The binder covers a patch of a fungal CoA-binding domain-containing protein where an exposed phenylalanine, a leucine and a valine lie beside loops rich in proline and glycine, with lysines along one edge.

Target sequence: MNPSLFFANKTCYGVVGASADRSKFGNKVLRWYLDRSLNAVPVNPKAPSIENIACVSSIADLKEPSKTAISIITPPSVTLQVLKQAHAMGIKDLWLQPGCESSEVNELVQQWTNAGAGMNVIFGGPCILVIGDAALMESSKL

The starting design is a three-helix minibinder of 63 residues: DTEEERRNRAMVYAQFRSFLEFKRRHSSRRAQIAFARRLLRIVEDHPRLPRMLRRMILEALRQ

The predicted pose of the binder on its target:
């Protein structure tokens, strides 16, 4: 919905679907945050660390949900579960990378919009690797 | 198609749509080429995605 709001007043960024394989987008997104000195935490239940950052196994291990935003680079069924968990714990800013959504994901986001749930879900094509710098710059003017 | 292959194609198509939107908003060919190079760097480590995206962009630039 609002890419600049995604970055506003944040102390932590969870990268769900982070990968140690530098050719994969889960690694490229993590490195995008690290290259900009943003506090990014890779979320991966199977790796102890990625890019020399300790992994957490679940977004439940991220602190301060109201100041946390999440990038999602996962298969759609995993995306759906992450969205439900984020909503339940009060993480409101979520960026779905292209290819991570399904009709079920889209229906959930629509239900939140209709209910006024206060969720900021970026989906339907926007890629942080393309528009993230502009969004980050705009967030500094808020 | 594997799930990863589908996501990779979705990423390339998203990049290409971003290029088309930039091209629509900016008439400078030099600016369009510079933006295209930035998009290609995003996928540069992948064995096949850079070539795929480059071909799509070059076709659009002939327009």
């Amino acid at each position: 919905m609002n890419p600049s709001l995604f970055f506003a007043n944040k102390t932590c960024y969870g990268v769900v679907g982070a990968s140690a394989d530098r050719s994969k987008f889960g690694n490229k997104v993590l490195r995008w945050y690290l290259d900009r000195s943003l506090n990014a935490v890779p979320v991966n239940p199977k790796a102890p660390s990625i890019e020399n950052i300790a992994c957490v196994s679940s977004i439940a291990d991220l602190k301060e949900p109201s100041k946390t935003a999440i990038s999602i680079i996962t298969p759609p069924s995993v995306t759906l579960q992450v969205l439900k968990q984020a909503h339940a714990m009060g993480i409101k800013d979520l960026w779905l990378q292209p290819g991570c959504e399904s009709s079920e994901v889209n229906e959930l986001v629509q239900q939140w919009t209709n209910a006024g749930a206060g969720m900021n879900v970026i989906f339907g094509g926007p890629c942080i690797l393309v528009i993230g710098d502009a969004a980050l710059m705009e967030s500094s003017k808020l | 198609d594997t799930e990863e292959e589908r996501r990779n194609r979705a990423m390339v198509y998203a990049q290409f749509r971003s290029f088309l939107e930039f091209k629509r908003r900016h008439s400078s060919r030099r600016a369009q080429i510079a933006f295209a190079r930035r998009l290609l760097r995003i996928v540069e480590d992948h064995p096949r995605l850079p070539r795929m995206l480059r071909r799509m962009i070059l076709e659009a630039l002939r327009q």

All structures and effects on binding described here are computed, so they are plausible guesses rather than measurements. Each variant is made from, and compared with, the parent, meaning the best design so far.

## Variant 1: N8->H

Binder N8, in helix 1, only grazes target F25. What does N8->H do?

Result: The variant is predicted to bind much more weakly, and the edit is dropped. The binder can no longer be placed reliably on the target. A ring may fit poorly here, but there are no trustworthy contacts to confirm it.

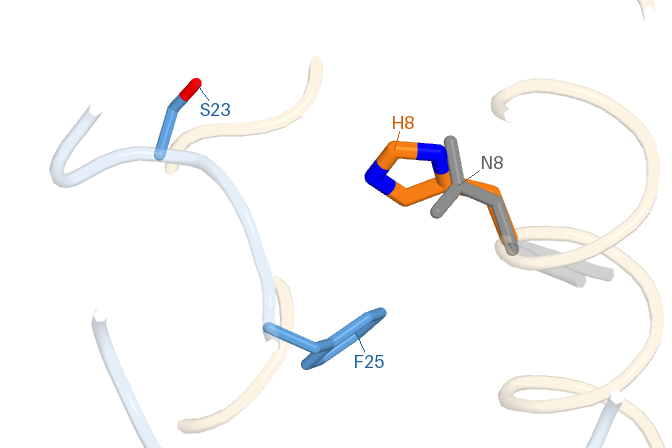
N8->H beside target S23 and F25, with the old side chain gray, the new one orange and target residues blue. Only one of the repeated predictions is pictured each time, with dashes for its possible hydrogen bonds; the text goes by what most predictions agree on, which may be fewer bonds.

## Variant 2: P50->Y

Binder P50, in helix 3, has no lasting contact with the target. Does P50->Y matter?

Result: It outperforms the parent in silico and is carried forward. Y50 also stays off the target, but binder N8, A10 and M11 gain packing against target F25, P98 and Q97, respectively. Replacing a rigid proline may let the helices settle differently.

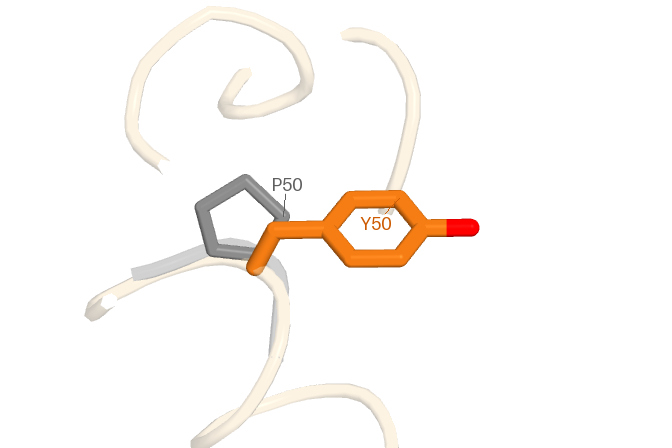
P50->Y, with no target residue close enough to draw.

## Variant 3: R38->F

In helix 2, binder R38 hydrogen-bonds to the backbone of target V130. How does R38->F fare?

Result: Predicted binding is tighter, and this variant becomes the parent. F38 gives up the hydrogen bond and rests against V130, suggesting that a nonpolar partner suits this valine better than a charged one.

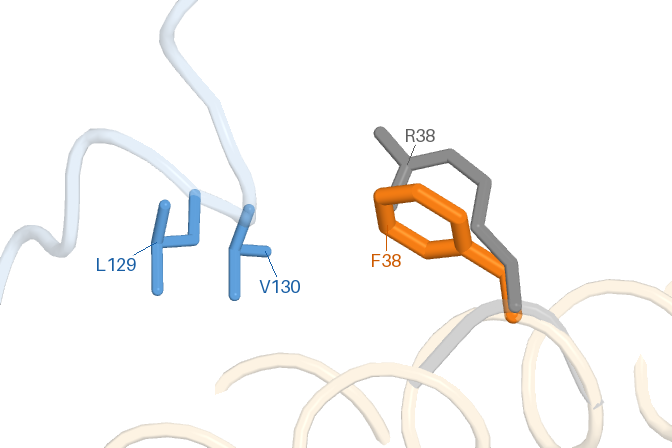
R38->F beside target L129 and V130.

## Variant 4: L58->E

Binder L58, in helix 3, makes no consistent target contact. What follows from L58->E?

Result: The variant scores level with the parent, which stays. E58 does not engage the target either, which probably explains why the added charge matters little.

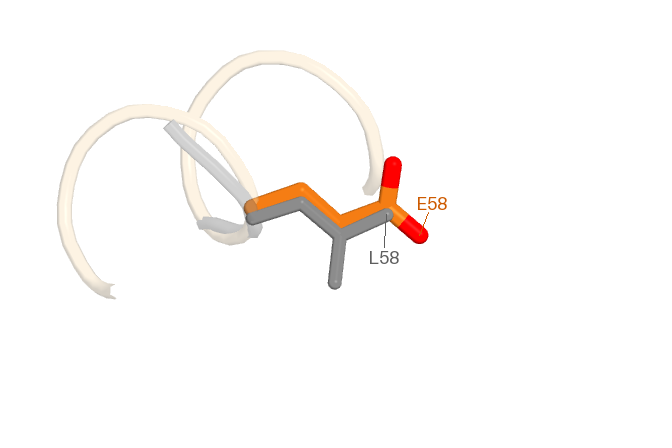
L58->E, with no target residue within drawing range.

## Variant 5: V43->A

Binder V43, in helix 2, sits against target F25. What happens with the smaller side chain of V43->A?

Result: It scores far below the parent and is discarded. A43 no longer reaches F25. Binder I42 and H46 meet that ring instead, and binder Q15 bonds to the backbone of target G125, but helix 2 loses contacts with target K28, L129 and V130. The valine probably keeps this helix seated.

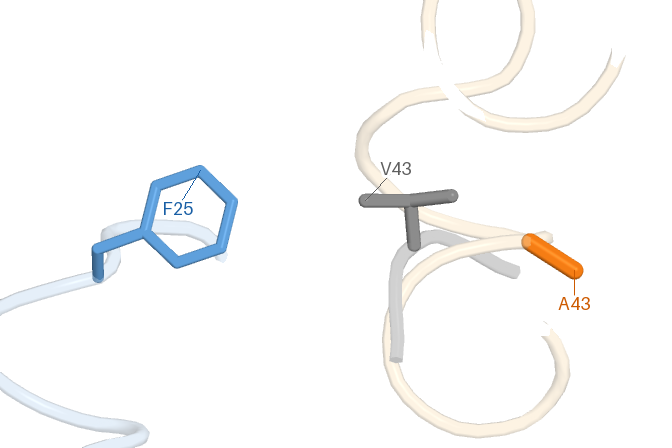
V43->A next to target F25.

## Variant 6: M11->R

Binder M11, in helix 1, nestles among target F25, Q97, P98 and C127. How does M11->R compare?

Result: This variant is far inferior by the score and is not kept. No dependable bound arrangement emerges. The likely cause is the cost of burying a charge in a largely nonpolar hollow.

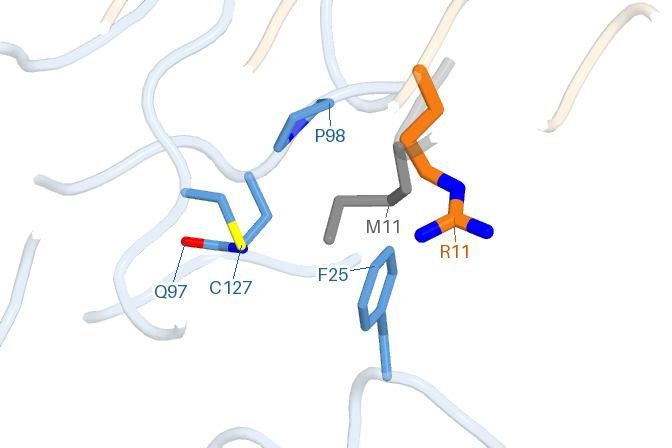
M11->R among target F25, Q97, P98 and C127.

## Variant 7: L49->Y

From helix 3, binder L49 leans on target F25. What does L49->Y change?

Result: Predicted binding is about the same, so the parent stands. Y49 has no stable target contact, and binder D45 stops touching target S23. Both lost contacts appear dispensable.

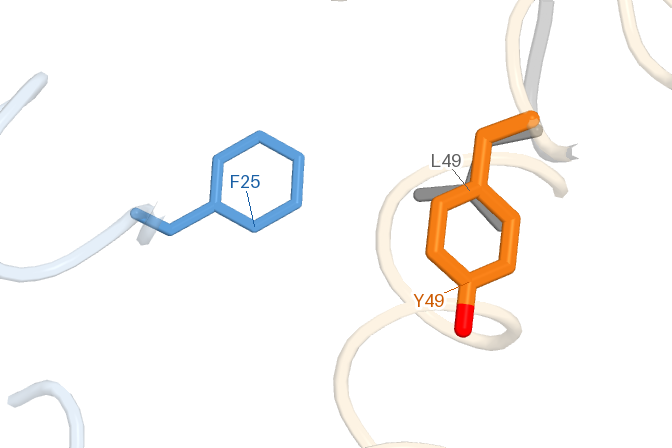
L49->Y near target F25.

## Variant 8: R7->E

Binder R7, in helix 1, lies across target T74, P75 and G99. What comes of reversing its charge with R7->E?

Result: The variant underperforms badly in silico, and R7 stays. The binder's placement becomes uncertain. Glutamate may be too short to cover these loops, and nearby target E101 may repel it.

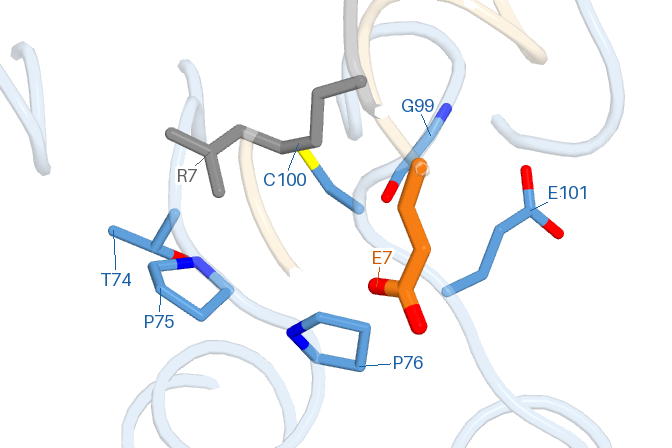
R7->E, overlaid on the parent's pose, with target T74, P75, G99 and E101.

## Variant 9: M11->I

Binder M11 contacts target F25, Q97, P98 and C127. What is the effect of the nonpolar swap M11->I?

Result: It is predicted to bind more weakly and is set aside. I11 keeps F25 and P98 but loses Q97 and C127. Isoleucine branches close to the backbone and probably cannot reach as far into the hollow.

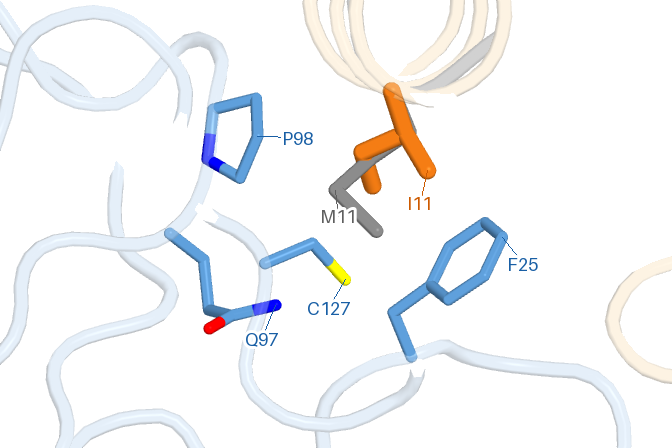
M11->I with target F25, Q97, P98 and C127.

## Variant 10: Q15->I

Binder Q15, in helix 1, just brushes target V130. Where does Q15->I lead?

Result: The variant is superior by the score and becomes the parent. I15 still only brushes V130, while binder D45 loses its contact with target S23. These contacts do not explain the gain, though a nonpolar residue may suit the valine's surroundings.

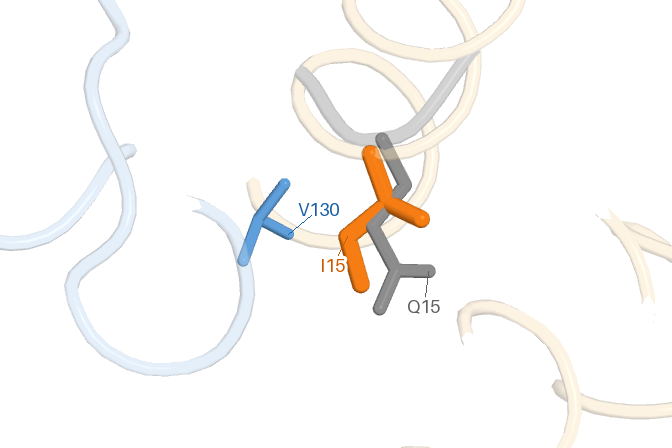
Q15->I near target V130.

## Variant 11: A10->M

Binder A10, in helix 1, lightly touches target P98 and G99. What does the longer side chain of A10->M do?

Result: The variant performs much like the parent in silico and is not adopted. M10 settles against G99, apparently too peripheral a contact to add much.

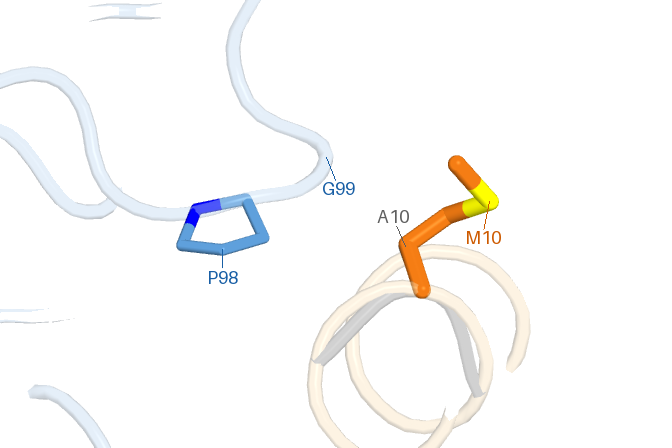
A10->M beside target P98 and G99.

## Variant 12: E4->A

Binder E4, early in helix 1, lies against target K24 and forms a salt bridge with it. How does E4->A turn out?

Result: Predicted binding hardly changes, and the parent is retained. A4 loses K24. Binder R6 also loses a hydrogen bond to the backbone of target G99, and binder N8 slips off target F25. The salt bridge may be worth little because water competes for exposed charges.

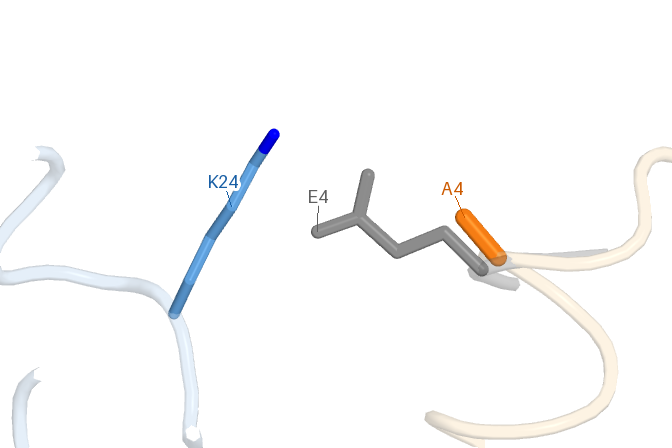
E4->A opposite target K24.

## Variant 13: I42->Y

Binder I42, in helix 2, presses against target L129 and hydrogen-bonds through its own backbone to target K28. What about I42->Y?

Result: Much weaker binding is predicted, so I42 remains. Y42 keeps those contacts and adds a hydrogen bond to the L129 backbone, while binder D45 regains target S23. However, binder M11 loses target Q97 and binder F38 loses target V130. The bulky ring may disturb the neighboring packing.

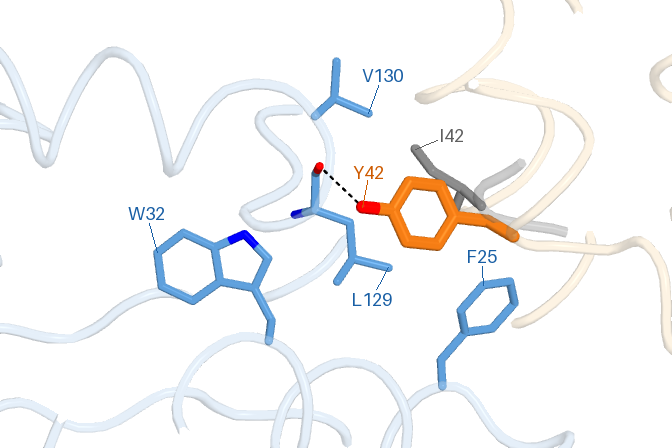
I42->Y among target F25, W32, L129 and V130.

## Variant 14: M11->L

Binder M11 fills the space between target F25, Q97, P98 and C127. How does M11->L perform?

Result: It roughly ties the parent by the score, and methionine stays. L11 loses Q97 but holds F25, P98 and C127. Binder A14 gains target G125, while binder I42 loses its bond to target K28. Reaching C127 without bringing a charge may be what separates leucine from isoleucine and arginine.

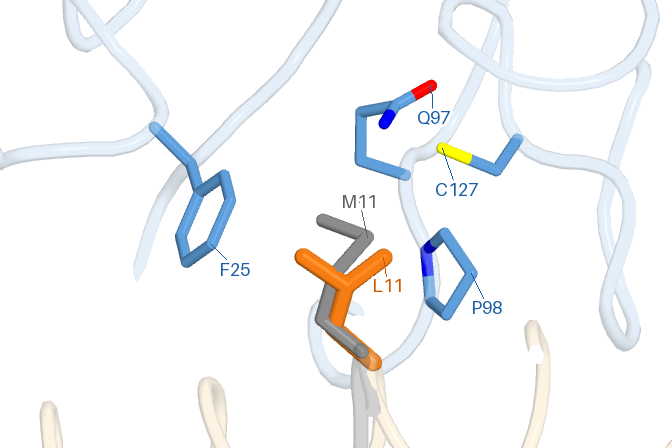
M11->L amid target F25, Q97, P98 and C127.

## Variant 15: A14->G

Binder A14, in helix 1, rests on target P98. What happens when A14->G removes its methyl group?

Result: The variant is on a par with the parent in silico and is not carried forward. G14 only skims target P98 and G125, and binder R6 loses its bond to target G99. Binder I15 now packs against target V130, which may compensate.

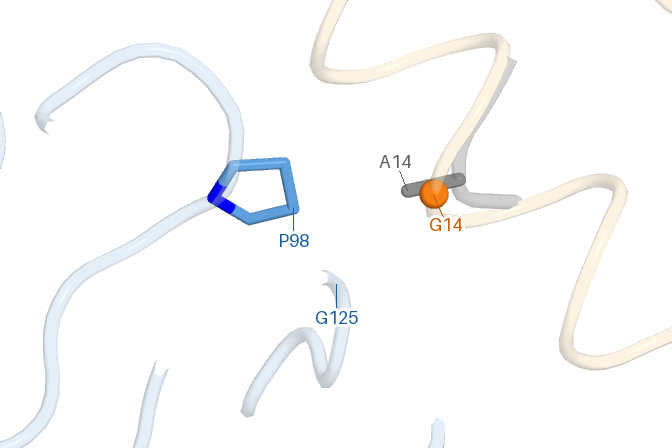
A14->G near target P98 and G125.

## Variant 16: R7->W

Binder R7 spans target T74, P75 and G99. What does an aromatic side chain, R7->W, do there?

Result: It scores far below the parent and is rejected. W7 keeps those contacts and adds target I73, and binder D45 regains target S23. Yet binder E4, R6 and N8 lose contacts with target K24, G99 and F25, respectively. The rigid ring may displace helix 1, and like glutamate it removes the positive charge.

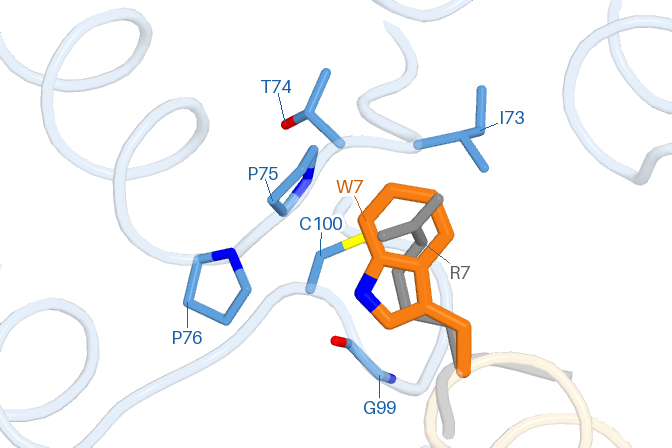
R7->W against target I73, T74, P75 and G99.

## Variant 17: D45->W

Binder D45, in the loop after helix 2, forms a salt bridge with target K28. What does D45->W bring?

Result: Expected binding is essentially unchanged, and the parent stays. W45 spreads over target S23, K24, F25 and K28, but the salt bridge goes, as does the bond from binder I42 to K28. The gains and losses may cancel.

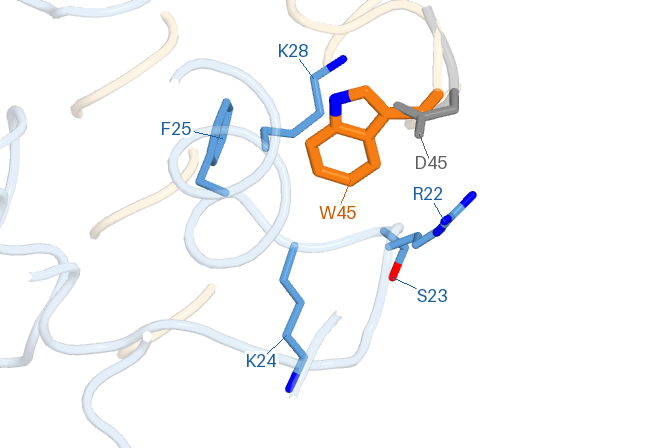
D45->W beside target S23, K24, F25 and K28.

## Variant 18: H46->S

In the same loop, binder H46 makes only glancing contact with target S23. Does H46->S make a difference?

Result: The variant scores about even with the parent and is not taken up. S46 hydrogen-bonds to the S23 backbone, and binder D45 switches its salt bridge from target K28 to target R31. This loop seems able to trade polar partners at little cost.

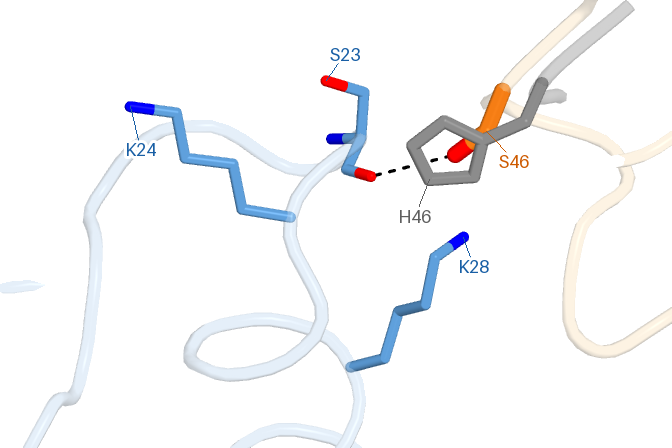
H46->S near target S23, K24 and K28.

## Variant 19: N8->W

In the current parent, binder N8 sits against target F25. What is the outcome of N8->W?

Result: It underperforms in silico, and N8 is kept. W8 contacts target K24 and F25, while binder L49 loses F25. That loss was harmless in variant 7, so poor accommodation of a ring at position 8 seems likelier. Size alone is an unlikely cause, since the smaller histidine cost an earlier parent more.

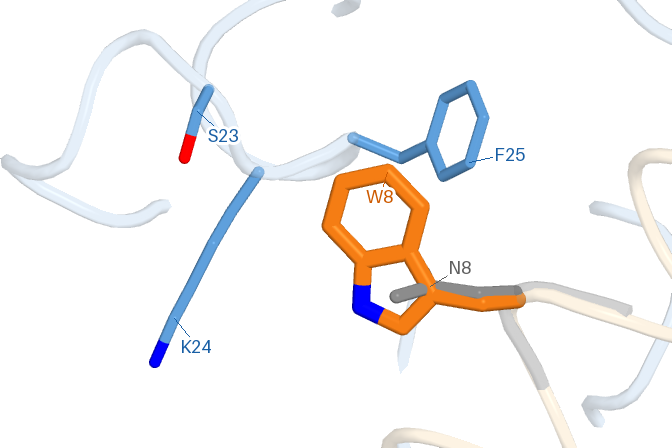
N8->W with target S23, K24 and F25.

## The resulting design

The best design overall is variant 10, which carries P50->Y + R38->F + Q15->I and is predicted to bind much more tightly than the starting design. Its interface is modelled with confidence.

Final sequence: DTEEERRNRAMVYAIFRSFLEFKRRHSSRRAQIAFARFLLRIVEDHPRLYRMLRRMILEALRQ

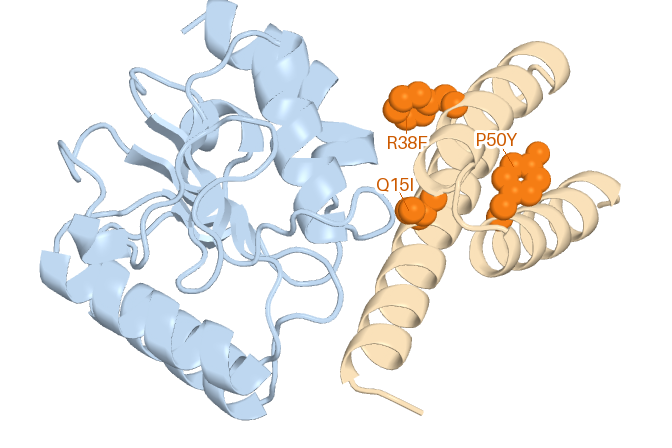
The whole final complex, with the target pale blue, the binder pale orange and the side chains from P50->Y + R38->F + Q15->I as orange spheres.

## What does this target want from a binder?

The predictions favor an interface carried by binder positions 7 and 11 in helix 1 and 42 and 43 in helix 2. Position 7 does best with a long, flexible, positive arginine across target T74, P75 and G99. Position 11 calls for methionine or leucine, reaching target F25, P98 and C127. Medium-sized aliphatic side chains suit helix 2, with I42 against target L129 and V43 against target F25.

Around this core, the predictions favor phenylalanine at binder position 38 and isoleucine at 15, both near target V130, along with asparagine at 8 and tyrosine over proline at 50, away from the interface. Binder positions 4, 10, 14, 45, 46, 49 and 58 tolerate the edits tried, without benefit.

The predictions argue against histidine or tryptophan at 8, glutamate or tryptophan at 7, arginine or isoleucine at 11, tyrosine at 42 and alanine at 43. An added contact is a poor guide to predicted binding when the residue making it unsettles its neighbors.